Designing a minibinder against 2-amino-4-hydroxy-6-hydroxymethyldihydropteridine pyrophosphokinase

The surface covered by this binder combines the start of a helix, bearing a tyrosine and acidic side chains, with a neighbouring stretch of strand and loop that carries several hydrophobic residues. It belongs to the target, 2-amino-4-hydroxy-6-hydroxymethyldihydropteridine pyrophosphokinase, a bacterial enzyme of folate synthesis. The 89-residue binder meets it with two helices.

Target sequence: MAEVYLSLGSNLGDREKYLKEAVKRLKSNRNIVLKNLSPIYETKPVGYLEQDNFLNAAILIETDLTPYELLDVTTSIEAELKRERTIKWGPRTIDIDILLYDGFILHDEKLTIPHPHMWERVFVLIPLRDINPSLNKNGLSIDELIQRLIDKQGVWLYKKDWCEEV

Starting binder sequence: QYQELFQQFQRIYLTGFDIKKQFPDNPEVQKLYAALRPFFHLLVRRQKAFMTPAGVRKLRRAVRKLSRELRRVERITGFRSGRSGHHRR

Folding the sequences together gives this model.
Amino acid sequence: MAEVYLSLGSNLGDREKYLKEAVKRLKSNRNIVLKNLSPIYETKPVGYLEQDNFLNAAILIETDLTPYELLDVTTSIEAELKRERTIKWGPRTIDIDILLYDGFILHDEKLTIPHPHMWERVFVLIPLRDINPSLNKNGLSIDELIQRLIDKQGVWLYKKDWCEEV
Amino acid sequence: QYQELFQQFQRIYLTGFDIKKQFPDNPEVQKLYAALRPFFHLLVRRQKAFMTPAGVRKLRRAVRKLSRELRRVERITGFRSGRSGHHRR
């Protein structure tokens, strides 16, 4: 069994509903065990026009799926939830990103682990810290990484407890 | 070299994964994937050990063996990974 950290994000439609549905579908997979779930956070889009704010969360799972098998599962969930909107493909209804897969390093055109941008995104790091405050990059704690970024990116708690709803 | 061999294994695994998705009930496809999947887990679990000279030799042997098995299964199924460059990367 591998320990895997995932990032969830939604900025279109009923954002909270899409986060909950993504978690429910991950939990329904017999090869996935949900281990932990962060609060939901809200963030402002950077540099773009008038988009809705993102809702973001992090989750920890255990799985015996390979990284590519897991990518197929997360991609399928994204497609299913996008298809439930009838027609117009706007900005992402739901994004499910693989952040870490145990301590593995993988570089490929389809999948890079650790996720190439996770350490620069406070909307990933804050939920991730709630799950595992001991994470670090090259000796810099997750708290230190967040502190270097927080003045440049706005992140607010949206919903603290939602585990009974998934 | 480790990087080149790892990339060769990744291509073999992905092709076998695609074949399994298209031919899930074929016994020879099942046998191929049953060999690929545990080796992928081993390689990922022991990644640093495979970077050593002894690990590289082991990886090279596995890549050669699994490549031959993949080509045999490709012939049996008629699977062609090269037809659409958009789908096999």

All structures and binding outcomes here come from computation, not measurement. Each variant is made from and compared with the parent, meaning the best design so far.

Problem: How does the binder fare with tyrosine in place of Arg37, in its second helix?

Solution: It is far less likely to bind, by the model. Arg37 hydrogen-bonds to the backbone of target Asp64 and lies against target Glu69, forming a salt bridge. Tyrosine has no positive charge to offer this acidic patch, which may be why the variant cannot be placed reliably on the target.

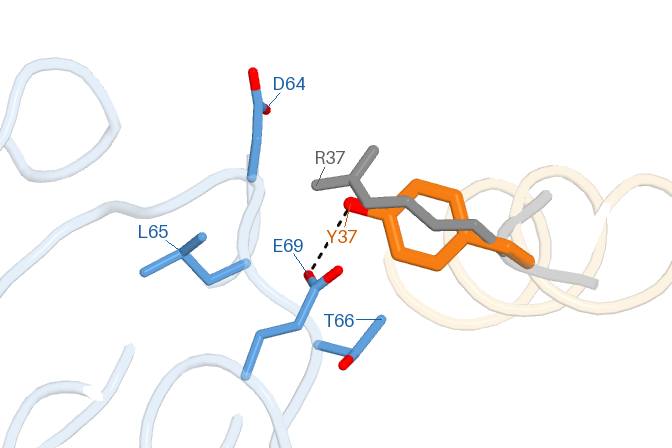
Tyrosine (orange) in place of Arg37 (gray), with target Asp64, Leu65, Thr66 and Glu69 in blue. Each close-up shows one of several predicted models, with close polar atoms joined by dashes; the discussion ignores those that don't recur across predictions.

Problem: What follows from aspartate in place of His87, in a loop near the binder's end?

Solution: The change is predicted to be neutral and is not kept. Neither residue makes lasting contact with the target.

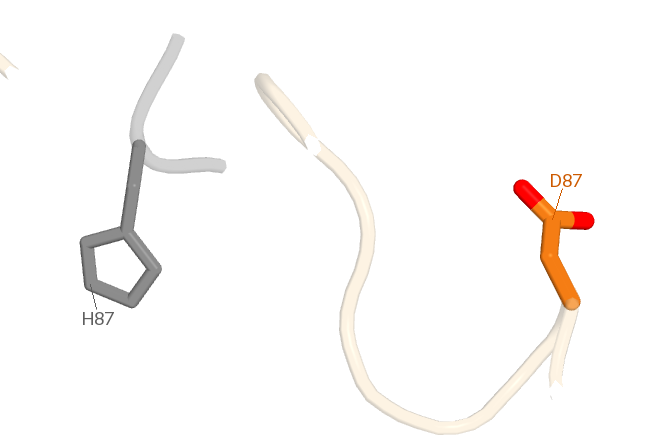
Aspartate in place of His87, with the parent overlaid on the new pose and no target residue nearby.

Problem: What happens with tryptophan in place of the binder's Arg37?

Solution: The modelled interface deteriorates sharply, and no dependable pose emerges. Tryptophan can donate a hydrogen bond, but its neutral ring cannot reproduce the salt bridge to target Glu69.

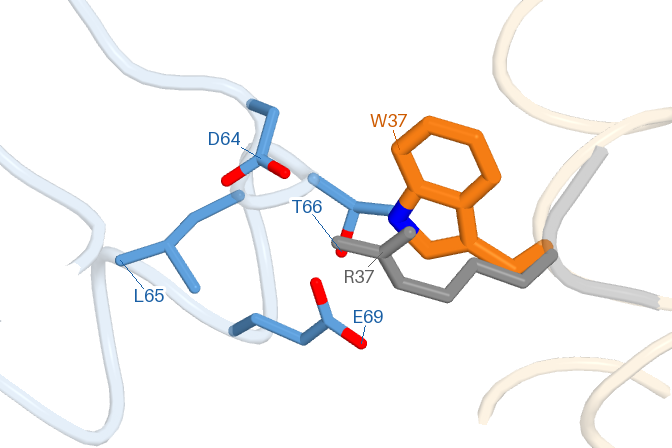
Tryptophan in place of Arg37, overlaid on the parent's pose beside target Asp64, Leu65, Thr66 and Glu69.

Problem: How does leucine in place of the binder's Arg37 compare with the parent?

Solution: It is predicted to be strongly deleterious, leaving the binder's placement uncertain. Leucine can make neither of arginine's polar contacts. Since it is smaller than the aromatic replacements, bulk alone is unlikely to explain these losses.

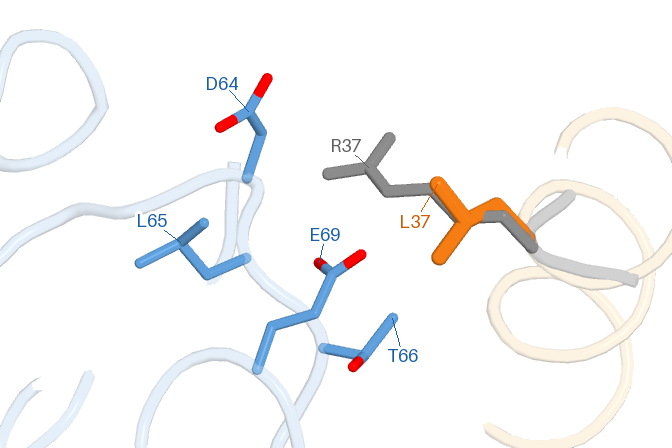
Leucine in place of Arg37, overlaid on the parent's pose near target Asp64 and Glu69.

Problem: What comes of isoleucine in place of Phe6 together with asparagine in place of Gln10, in the binder's first helix?

Solution: This variant is less likely to bind, by the model. In the parent, both residues rest against target Leu106, and Gln10 hydrogen-bonds to target Tyr68. The variant has no reliable pose. Its shorter side chains may fail to reach, but the effects of the two changes cannot be separated.

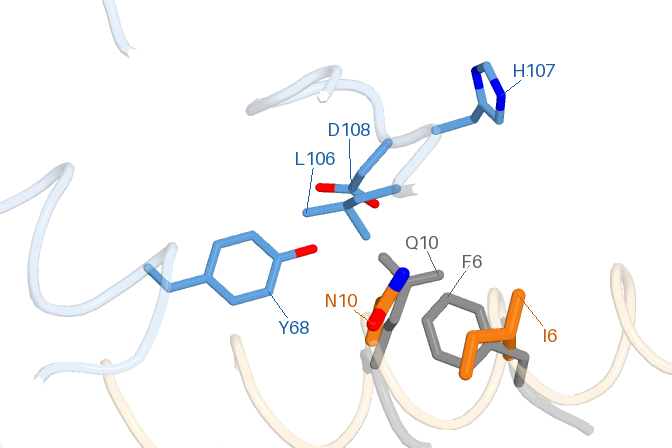
Isoleucine in place of Phe6 and asparagine in place of Gln10, with target Tyr68, Leu106, His107 and Asp108.

Problem: What is the effect of phenylalanine in place of Leu14, in the binder's first helix?

Solution: The modelled interface deteriorates greatly. Leu14 sits against target Tyr68, whereas the variant finds no convincing position. Both side chains are hydrophobic, so the larger, rigid ring probably fits the space poorly.

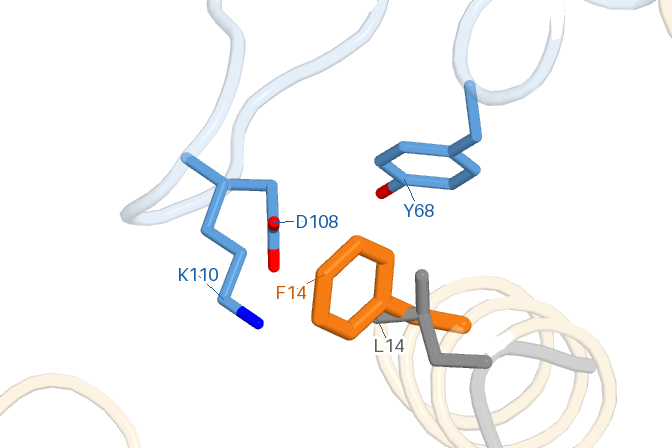
Phenylalanine in place of Leu14, with target Tyr68, Asp108 and Lys110.

Problem: How does the binder respond to aspartate in place of Arg37?

Solution: By the model, it is much less likely to bind, and its pose is unresolved. A short, negative side chain cannot form the salt bridge and would presumably be repelled by target Asp64 and Glu69.

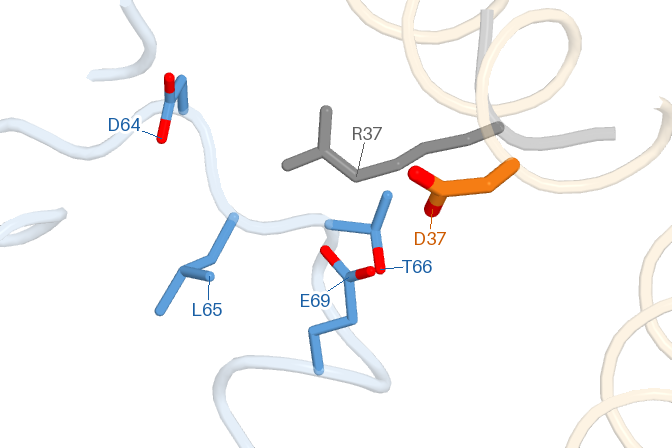
Aspartate in place of Arg37, with target Asp64, Leu65, Thr66 and Glu69.

Problem: What does valine in place of Gln47 do in the binder's second helix?

Solution: The change is predicted to be deleterious. Gln47 only grazes target Phe104 and Ile105, and valine makes no persistent contact. Glutamine's reach may matter, though such light contacts do not fully explain the result.

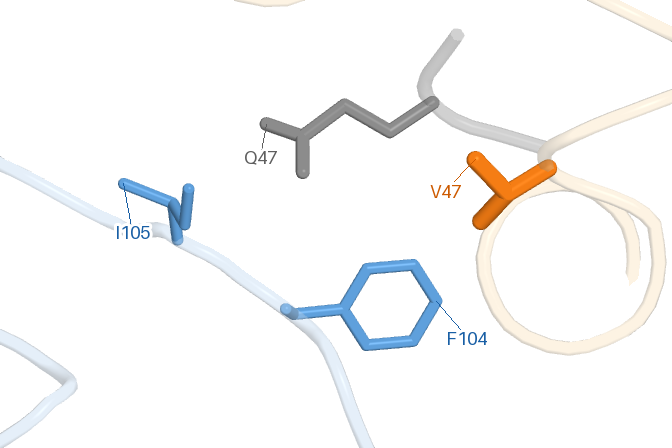
Valine in place of Gln47, with target Phe104 and Ile105.

Problem: What happens with isoleucine in place of Val44, in the same binder helix?

Solution: The modelled interface improves, and this variant becomes the parent. Valine touches target Tyr101 and Phe104. Isoleucine keeps both and also reaches target Pro67, suggesting that its extra carbon fills spare room in a hydrophobic hollow.

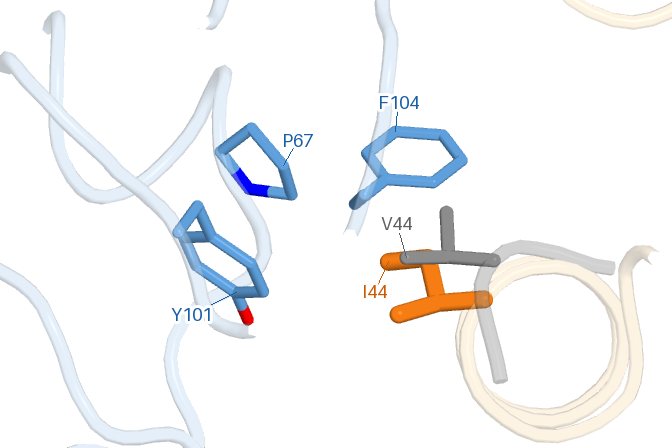
Isoleucine in place of Val44, with target Pro67, Tyr101 and Phe104.

Problem: How does the binder fare with aspartate in place of Lys21, in its first helix?

Solution: It is far less likely to bind, by the model. Lys21 forms a salt bridge with target Asp72. The change puts a negative charge beside that same residue, probably turning attraction into repulsion.

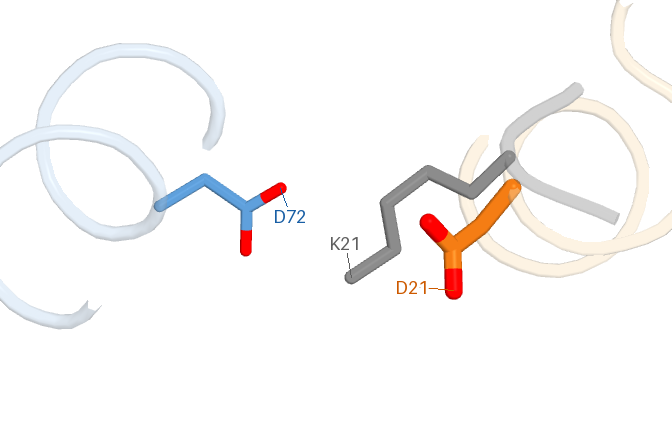
Aspartate in place of Lys21, with target Asp72.

Problem: What follows from leucine in place of Phe17, also in the binder's first helix?

Solution: The change is predicted to be beneficial and joins Ile44 in the parent. Phenylalanine lies against target Tyr68, Glu69 and Asp72, while leucine touches only Tyr68. Withdrawing a bulky nonpolar ring from two carboxylates may leave them freer to meet water and their charged partners.

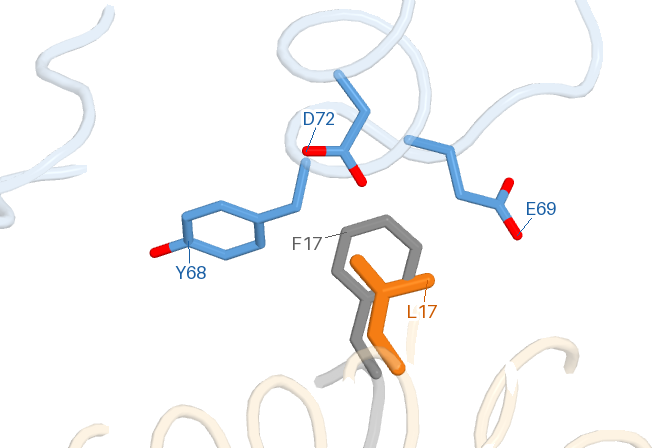
Leucine in place of Phe17, with target Tyr68, Glu69 and Asp72.

Problem: What does proline in place of Ser84 do in the loop near the binder's end?

Solution: The modelled interface is essentially unchanged, so the parent stays. Neither serine nor proline steadily engages the target.

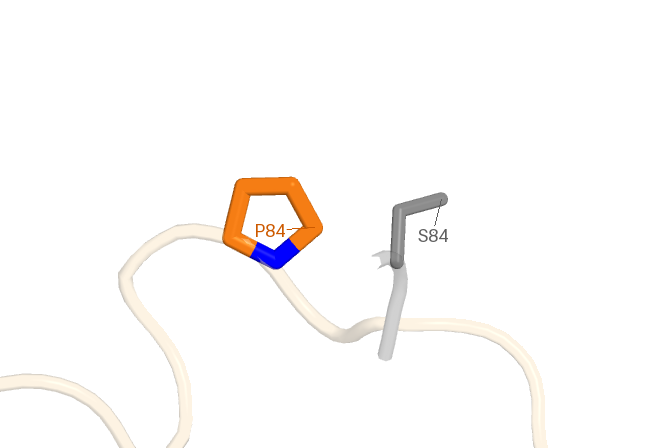
Proline in place of Ser84, with the parent overlaid on the new pose and no target residue close enough to draw.

Problem: How does arginine in place of the binder's Leu17 compare with the parent?

Solution: It is predicted to be strongly deleterious. Arginine keeps leucine's contact with target Tyr68, adds a hydrogen bond to that residue's backbone and forms a salt bridge with target Asp72. However, it also comes close to the positive target Lys110. Repulsion and the cost of partly burying a charge may outweigh the new bonds.

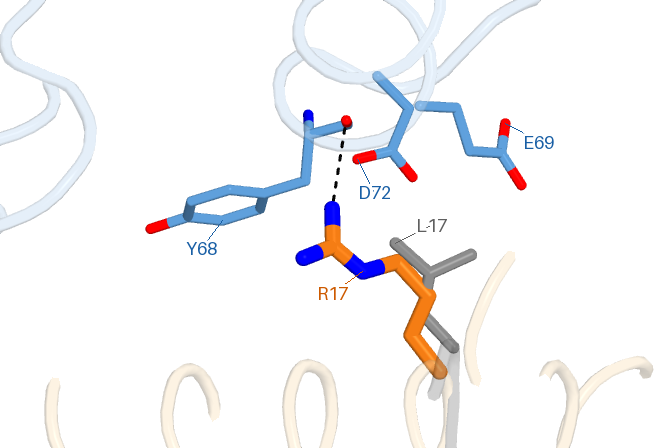
Arginine in place of Leu17, with target Tyr68, Glu69 and Asp72.

Problem: What is the effect of leucine in place of the binder's Ile44?

Solution: The modelled interface deteriorates severely. Leucine still touches target Pro67 and Phe104 but loses Tyr101, and binder Phe6, Phe40 and Gln47 all lose contact with target Phe104. Valine and isoleucine both branch at the beta carbon, so that shape may seat this region in a way leucine cannot.

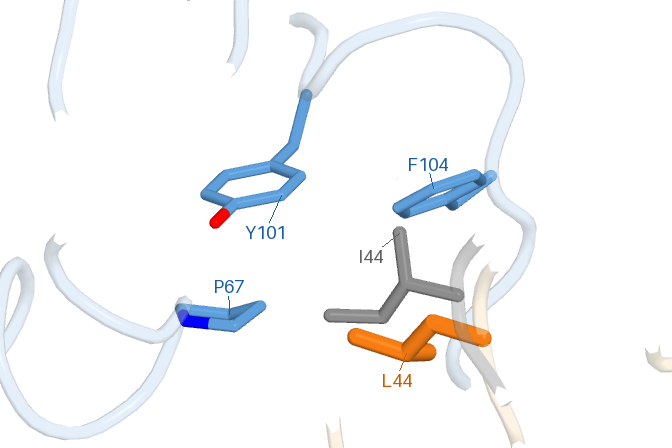
Leucine in place of Ile44, with target Pro67, Tyr101 and Phe104.

Problem: What happens when the binder has both aspartate in place of Lys21 and glutamine in place of Arg37?

Solution: By the model, it is much less likely to bind, with no trustworthy pose. The changes remove the positive partners of target Asp72 and Glu69. Aspartate at position 21 is already very costly alone, so glutamine's share is unknown.

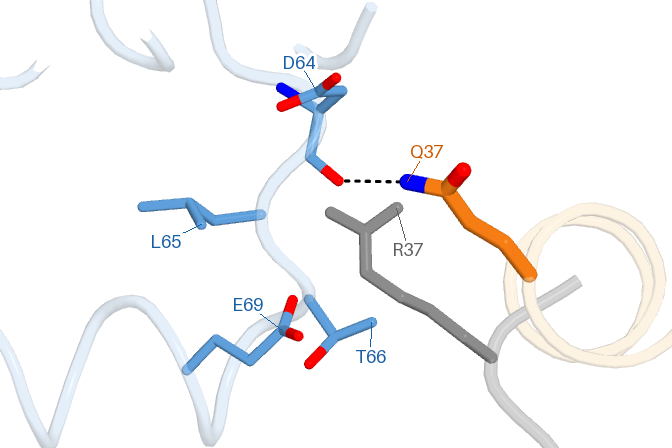
Glutamine in place of Arg37, with target Asp64, Leu65, Thr66 and Glu69.

Problem: What comes of glutamate in place of Gln3 together with valine in place of Gln10, in the binder's first helix?

Solution: The variant is more likely to bind, by the model, and both changes are kept. Position 3 has no lasting target contact before or after. At position 10, glutamine's hydrogen bond to target Tyr68 and contact with Leu106 give way to valine resting against Tyr68. Nearby, binder Gln7 gains a hydrogen bond to the backbone of target His107, and binder Arg11 gains a salt bridge with target Asp108. The helix may settle closer to this strand, but neither change can be credited alone.

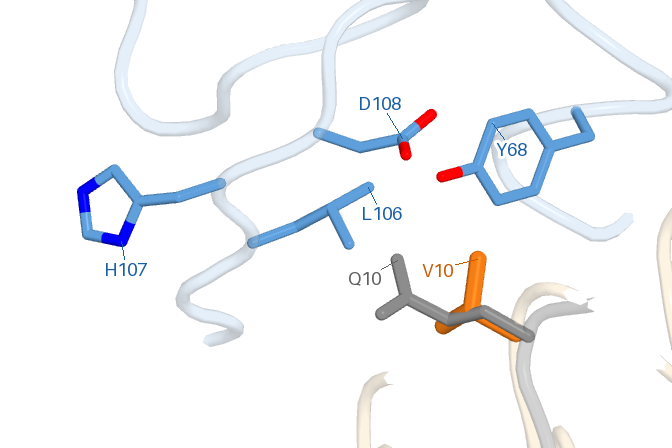
Valine in place of Gln10, with target Tyr68, Leu106, His107 and Asp108.

This last variant is the best overall. It carries Glu3, Val10, Leu17 and Ile44 and is, by the model, far more likely to bind than the starting design, with a confidently predicted interface.

Final binder sequence: QYEELFQQFVRIYLTGLDIKKQFPDNPEVQKLYAALRPFFHLLIRRQKAFMTPAGVRKLRRAVRKLSRELRRVERITGFRSGRSGHHRR

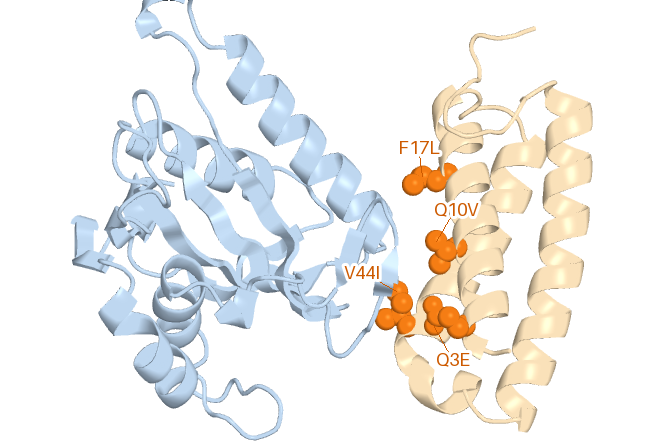
The final complex, with the target pale blue, the binder pale orange and side chains that differ from the start as orange spheres.

The predictions favor positive side chains facing the target's acidic helix residues: binder Arg37 at Glu69 and binder Lys21 at Asp72. Around target Tyr68 they favor modest aliphatic residues, namely Leu14, Leu17 and Val10, the last tested only alongside Glu3. Against target Pro67, Tyr101 and Phe104 they prefer a beta-branched residue at position 44, isoleucine above valine, with glutamine retained at 47. Binder Phe6, Tyr13, Tyr33, Phe40 and His41 also line the modelled interface, as do Gln7 and Arg11, though none is tested singly.

The predictions disfavor aromatic, aliphatic or acidic replacements for Arg37, as well as aspartate at 21, phenylalanine at 14, arginine at 17 and leucine at 44. The changes tried in the binder's terminal loop offer no predicted gain.